Side-chain replacements in an antibody Fv against a bacterial thioredoxin-like protein

The target is a bacterial thioredoxin-like fold domain-containing protein.

Target sequence (residues written without a prefix): MSKKVQLLVSQWCPTCPQAEQVWQRIAEETDAELEILDVAQRPGRDIIARLMIRSVPATVIDDRLTFVGVPDPKEALAAVQTADAHPQTA

Starting Fv (heavy chain H: and light chain L:, each numbered sequentially): VH: EVQLVQSGAEVKKPGASVKVSCKASGYTFTDYIMHWVRQAPGQGLEWIGGIIPGIGYTFYRRKFQGRVTMTADTSTSTVYMELSSLRSEDTAVYYCARQEAITSNYIDYWGQGTLVTVSS VL: DVQVTQSPSSLSASVGDRVTITCRSSQSPPYPYIKISVSWYLHKPGKAPQLLIYENSERASGVPDRFSGSGSGTDFTLTISSLQPEDFATYYCQQVYNYQLTFGQGTKVEIK

Predicted complex (target, then binder):
């Protein structure tokens, strides 16, 4: 299954363009489903509230906050290429 | 309780500078953007710029670029706005105004205003 | 800079009237994932502005339900369903575009 990547951004975020570039390139090179969301609008505002995210840029992968700030491109690529680990839940 | 308390009224001559302060209390100072907005007599509200206090990053309206400097002192939770090369059209009430959160686009608290009068 | 245009610039009304104020942005946002979000403020002489509506349609705490906001795209509306004596004031819309916060020129609501 492809990873759902939600990049949360703001119009007051000087580093958000860099994070956008990282994820746009990854979305071009993988089957990751990228959605860039303004936190001042729904659904970004709802995700911020639900996950208690306090700073942007922030990356949510499969409903989990995975990166805060501009991610390292190598780590970001690895995060979407990791096979879905379905842990043996207790 | 959130409070924004501004410095007192100023009278300046053309060509001078003015520095207005805004002391914040009742919240975590570095978590919110502080804006400056003015209203000249008979005019509407005009945004001047804003600052992210913890990192000192500023956003200025292009009209004021080169004449305005905003600074923050995190130890006193105070924001400053300095406007230079004053002209008579800079006569206005100047407000500090807190943006609700860096993740929002609106102002939830305003200072009481500071009248700056520029006259010969 | 983005222009934010309110209409009308002034109006006269009686207590109990329905009042509609519009706010229009001169430009669409620079990216398709950015949507314009407006806030509405009430301002009386000698007082600081007061937030009424944020995020197009959300009422600020303590704001009576006669105030409502709507709109999308570049066109937004503040409605006062039944004007009260305390509602005679100047109203401003405000938006953010490209690291700039912009107010409309204001709409003065006066007693008829």

All structures and binding effects described here come from calculation, not from experiment.

(1) H:I33W, in CDR-H1, is predicted to be harmful relative to the starting design, which serves as the first reference. The isoleucine rests against W12, in a loop of the target, whereas the mutant cannot be placed on the target with confidence. A second indole may be too bulky to fit beside W12.

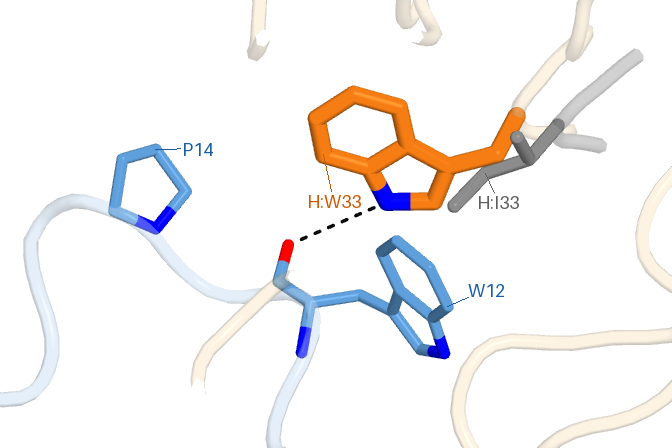
H:I33W near W12 and P14, with the old side chain gray, the new one orange and target residues blue. In every panel, a dashed line is a polar contact in that particular model; the text follows the consensus of the predictions, so the two can differ.

(2) The calculation disfavors H:F59L, in CDR-H2. The phenylalanine also lies against W12, and with leucine no reliable binding arrangement emerges. Since both side chains are nonpolar, the broad, flat face of the ring is probably what matters.

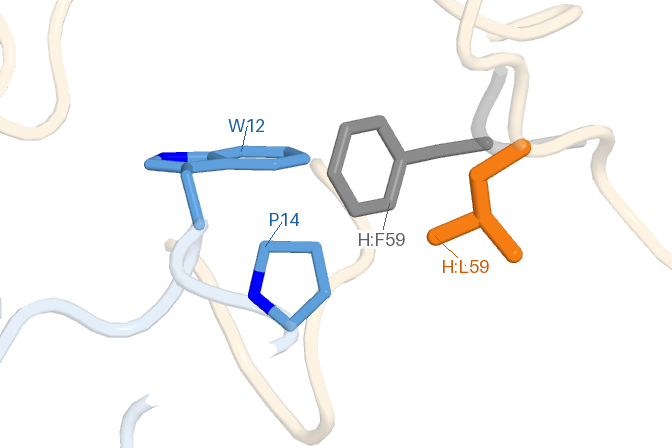
H:F59L near W12 and P14, with the mutant laid onto the earlier design's pose.

(3) H:I102L, in CDR-H3, gives a better predicted binder and becomes the reference. Isoleucine only grazes S10 and R54, while leucine settles against V39, I48 and the loop residues R54, S55 and V56. The two are isomers, so the gain points to shape: branching one carbon farther from the backbone seems to suit this surface.

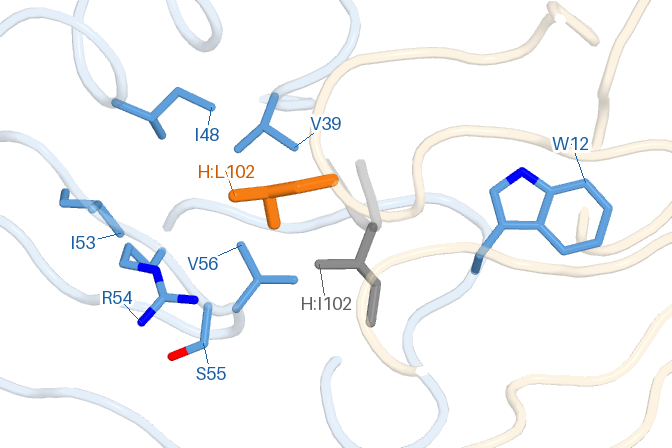
H:I102L among V39, I48, R54, S55 and V56.

(4) L:E55N, in CDR-L2, is expected to hurt severely. The glutamate forms a salt bridge with R45, on a target helix, and the mutant has no dependable modelled complex. Asparagine is both neutral and shorter, so it presumably lacks the attraction and the reach to hold the arginine.

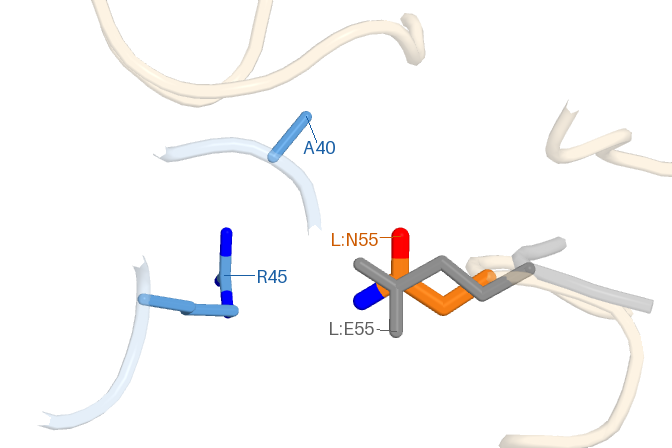
L:E55N beside A40 and R45.

(5) L:K35V, in CDR-L1, makes a far poorer predicted binder. The lysine residue is linked to Q41 by a backbone hydrogen bond; with valine, the placement of the Fv becomes uncertain. A backbone contact does not by itself explain so large an effect, though β-branched valine may distort the loop.

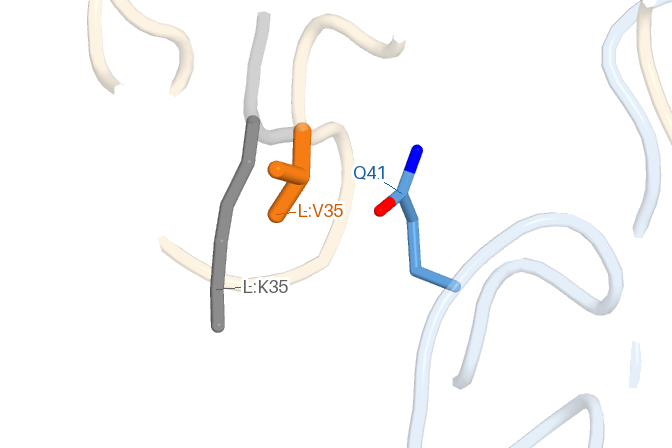
L:K35V beside Q41.

(6) L:S37Q, also in CDR-L1, is strongly favored by the calculation and is carried forward. Serine has no persistent partner on the target, but glutamine hydrogen-bonds to the backbone of A40 and leans on Q41. Its length apparently spans a gap that serine cannot. More distant changes may contribute: L:Y31 gains a hydrogen bond to E20, and L:Y99 gains a main-chain bond with Q11 and contact with P17, although L:Y33 leaves I36.

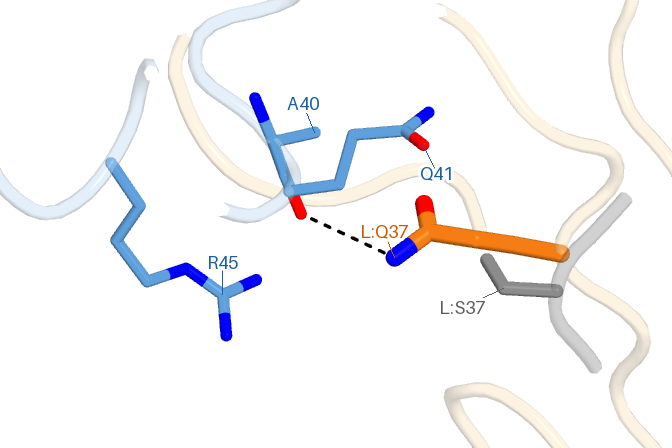
L:S37Q with A40, Q41 and R45.

(7) L:Q100W, in CDR-L3, is predicted to be harmful. Neither side chain does more than brush W12. Elsewhere, new contacts form with S55, V39 and V9, but H:W47 parts from W12, and the hydrogen bonds from H:Q99 to W12 and from L:Y31 to E20 disappear. The large ring seems to rearrange the interface without adding a useful contact of its own.

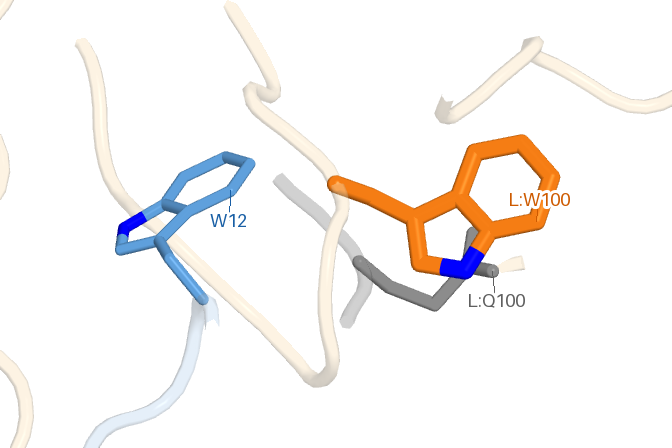
L:Q100W beside W12.

(8) L:Y31K, in CDR-L1, is expected to help, and the mutant becomes the reference. Tyrosine hydrogen-bonds to E20 and Q24 and touches I36; lysine trades these for a salt bridge with E20, on a helix. Charge pairing is the likely benefit, but other contacts shift too. H:L102 exchanges V39 for S55, H:T103 picks up V39, L:Y33 moves from E35 to V9, and H:Q99 loses its hydrogen bond to W12.

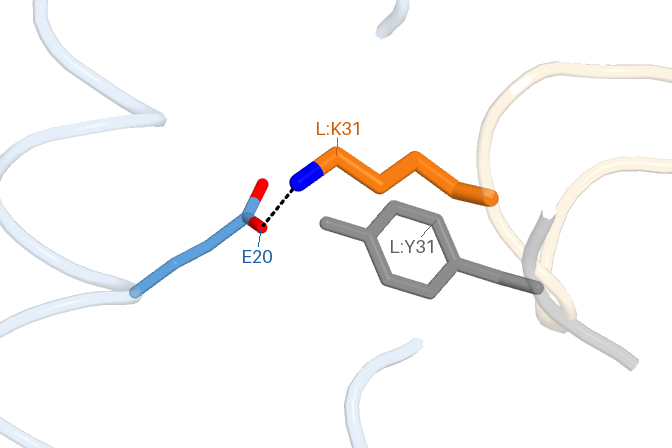
L:Y31K beside E20, with the old binder laid onto the new pose.

(9) L:Y99H, in CDR-L3, is predicted to be harmless but brings no gain, so the reference stands. Tyrosine lies against Q11 and W12 and hydrogen-bonds to the backbone of C13. The smaller histidine bonds to the backbone of Q11 instead, which may offset the lost packing.

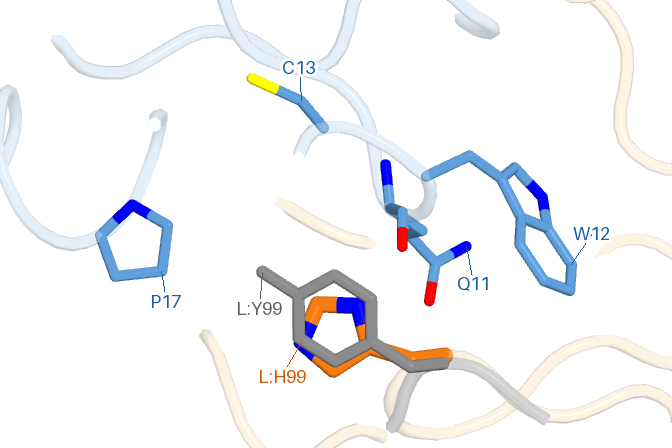
L:Y99H with Q11, W12, C13 and P17.

(10) L:Y99R is neither favored nor disfavored by the calculation, and is not kept. Arginine gives up the ring's packing on Q11 and W12 but hydrogen-bonds to the backbone of C13 and P14. This target loop evidently offers main-chain partners to quite different side chains.

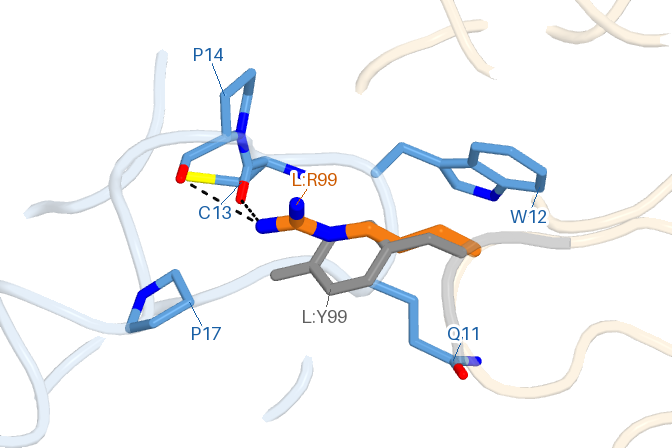
L:Y99R with Q11, W12, C13, P14 and P17.

(11) H:L102I, a return to the starting residue, yields a poorer predicted binder. Leucine's contacts with R54, S55 and V56 give way to a glancing touch on S10, and H:I52 also loses P14. The preference for leucine seen in mutant 3 thus survives the intervening light-chain replacements.

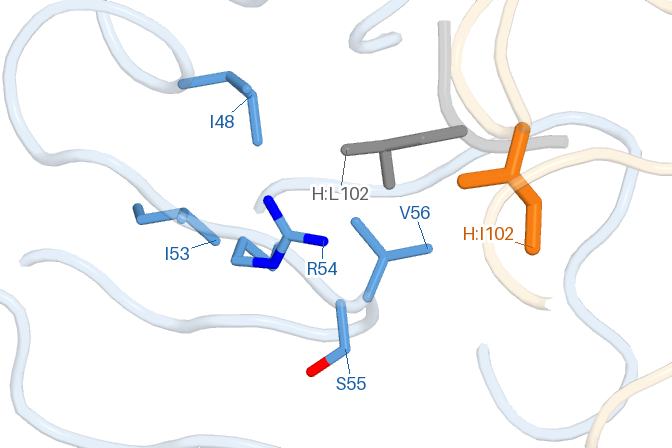
H:L102I among I48, I53, R54, S55 and V56.

(12) The calculation disfavors L:E55Q. The salt bridge with R45 becomes a neutral hydrogen bond, and H:T103 loses a backbone hydrogen bond to the same arginine. Glutamine has nearly the shape of glutamate, which suggests that the charge itself counts. The heavier penalty for asparagine in mutant 4 suggests that length counts as well.

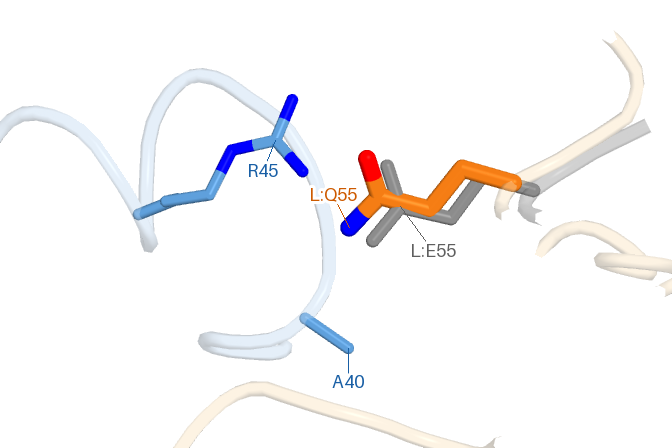
L:E55Q beside A40 and R45.

(13) L:N98I and L:Y99F, made together in CDR-L3, are predicted to be helpful, and both enter the reference. L:N98 has no lasting contact, whereas L:I98 lies against Q11 and makes a backbone hydrogen bond to it. L:F99 lacks the tyrosine's bond to the C13 backbone, but covers W12, C13 and P14 and pairs its main chain with that of Q11. A closer nonpolar fit along this loop is plausible; neither replacement is tested alone, so the credit cannot be divided.

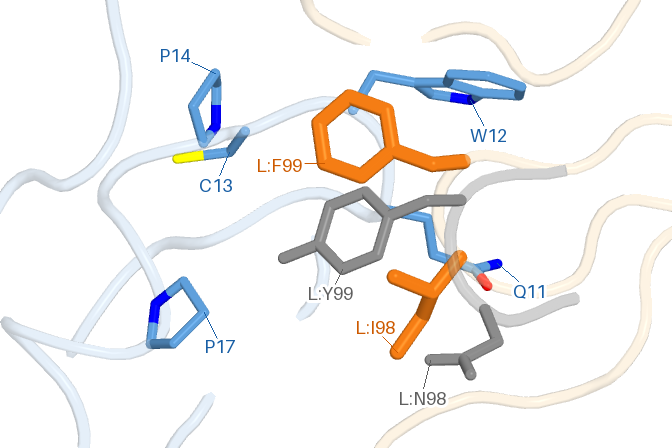
L:N98I and L:Y99F with Q11, W12, C13, P14 and P17.

(14) H:T103I, in CDR-H3, is expected neither to help nor to hurt, and threonine stays. Both residues touch V39. The mutant shows a backbone hydrogen bond to R45, but threonine can make that too. Exchanging one β-branched side chain for a more hydrophobic one appears to add little here.

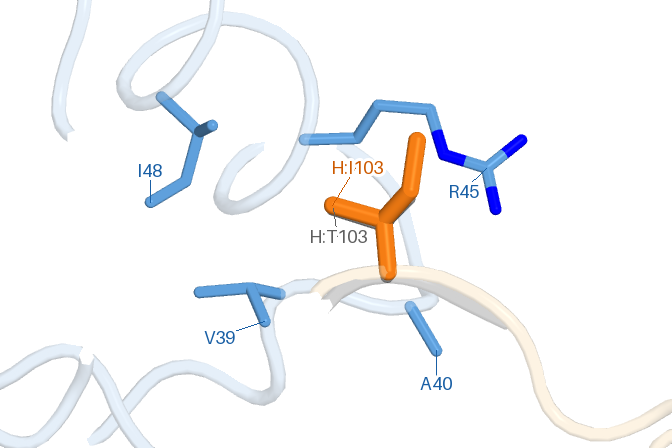
H:T103I with V39, A40, R45 and I48.

(15) With H:I52Y, in CDR-H2, predicted binding is about unchanged, and the reference is retained. Isoleucine sits against P14, while tyrosine only skims W12. Neighboring residues may compensate, since H:I55 and H:F59 now reach P14, and L:F99 adds packing against Q11.

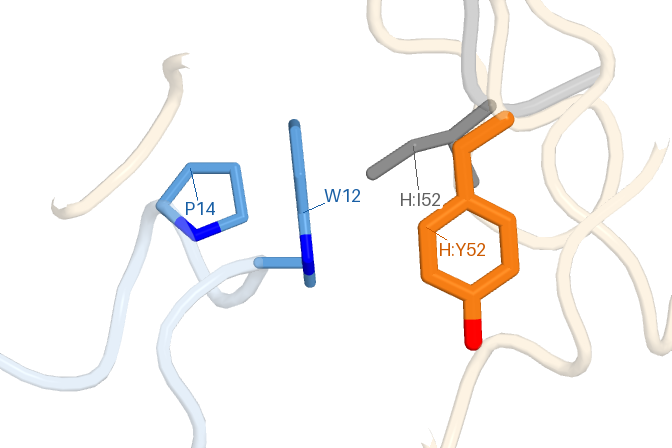
H:I52Y near W12 and P14.

(16) L:Y33N, in CDR-L1, is predicted to be harmful. In the reference, the tyrosine spreads over the strand residues V9 and I36 and both touches and hydrogen-bonds to E20. Asparagine scarcely reaches I36 and Q41, and is probably too small to cover this patch. L:I34 and L:I98 also lose their packing against Q11, although H:L102 regains V39.

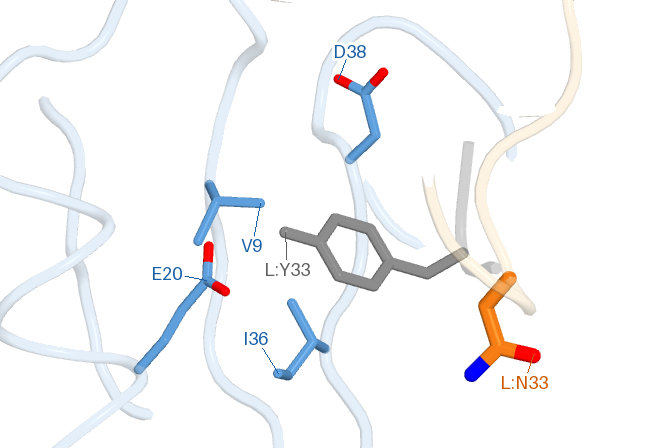
L:Y33N with V9, E20, I36 and D38.

The best design is mutant 13, which carries H:I102L, L:Y31K, L:S37Q, L:N98I and L:Y99F. It is a far better predicted binder than the starting Fv, and its interface is modelled with confidence.

Final Fv: VH: EVQLVQSGAEVKKPGASVKVSCKASGYTFTDYIMHWVRQAPGQGLEWIGGIIPGIGYTFYRRKFQGRVTMTADTSTSTVYMELSSLRSEDTAVYYCARQEALTSNYIDYWGQGTLVTVSS VL: DVQVTQSPSSLSASVGDRVTITCRSSQSPPKPYIKIQVSWYLHKPGKAPQLLIYENSERASGVPDRFSGSGSGTDFTLTISSLQPEDFATYYCQQVYIFQLTFGQGTKVEIK

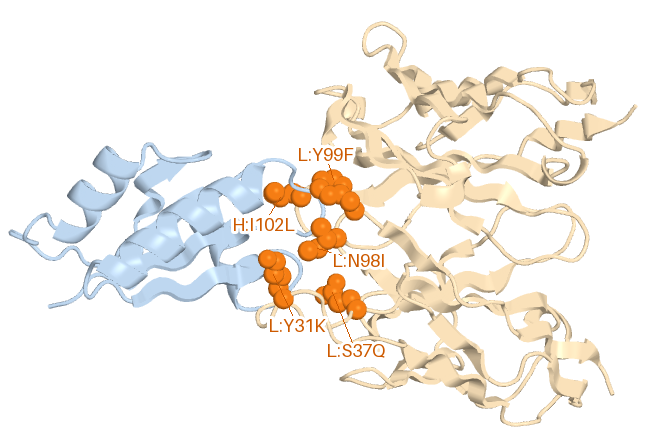
The whole final complex, with the target pale blue, the binder pale orange and the side chains that differ from the start as orange spheres.

The predictions favor a binder that encloses the target loop from Q11 to P14 in largely nonpolar side chains. W12 is the center, surrounded by H:I33, H:H35, H:F59, H:Q99, L:V96, L:F99 and L:L101 and hydrogen-bonded by H:N105. Isoleucine at L:98 and phenylalanine at L:99 are favored as a pair along this loop. Beyond it, the calculation prefers leucine at H:102, against R54 to V56, and tyrosine at L:33, across V9, E20 and I36.

The favored polar contacts match both charge and reach: glutamate at L:55 for R45, lysine at L:31 for E20, and glutamine at L:37 for the backbone of A40, the replacement with the largest predicted gain. H:52, H:103 and L:99 tolerate the single replacements tried, without benefit.

The predictions argue against tryptophan at H:33 or L:100, smaller side chains in place of the rings at H:59 and L:33, a neutral amide at L:55, and the β-branched valine at L:35 or isoleucine at H:102.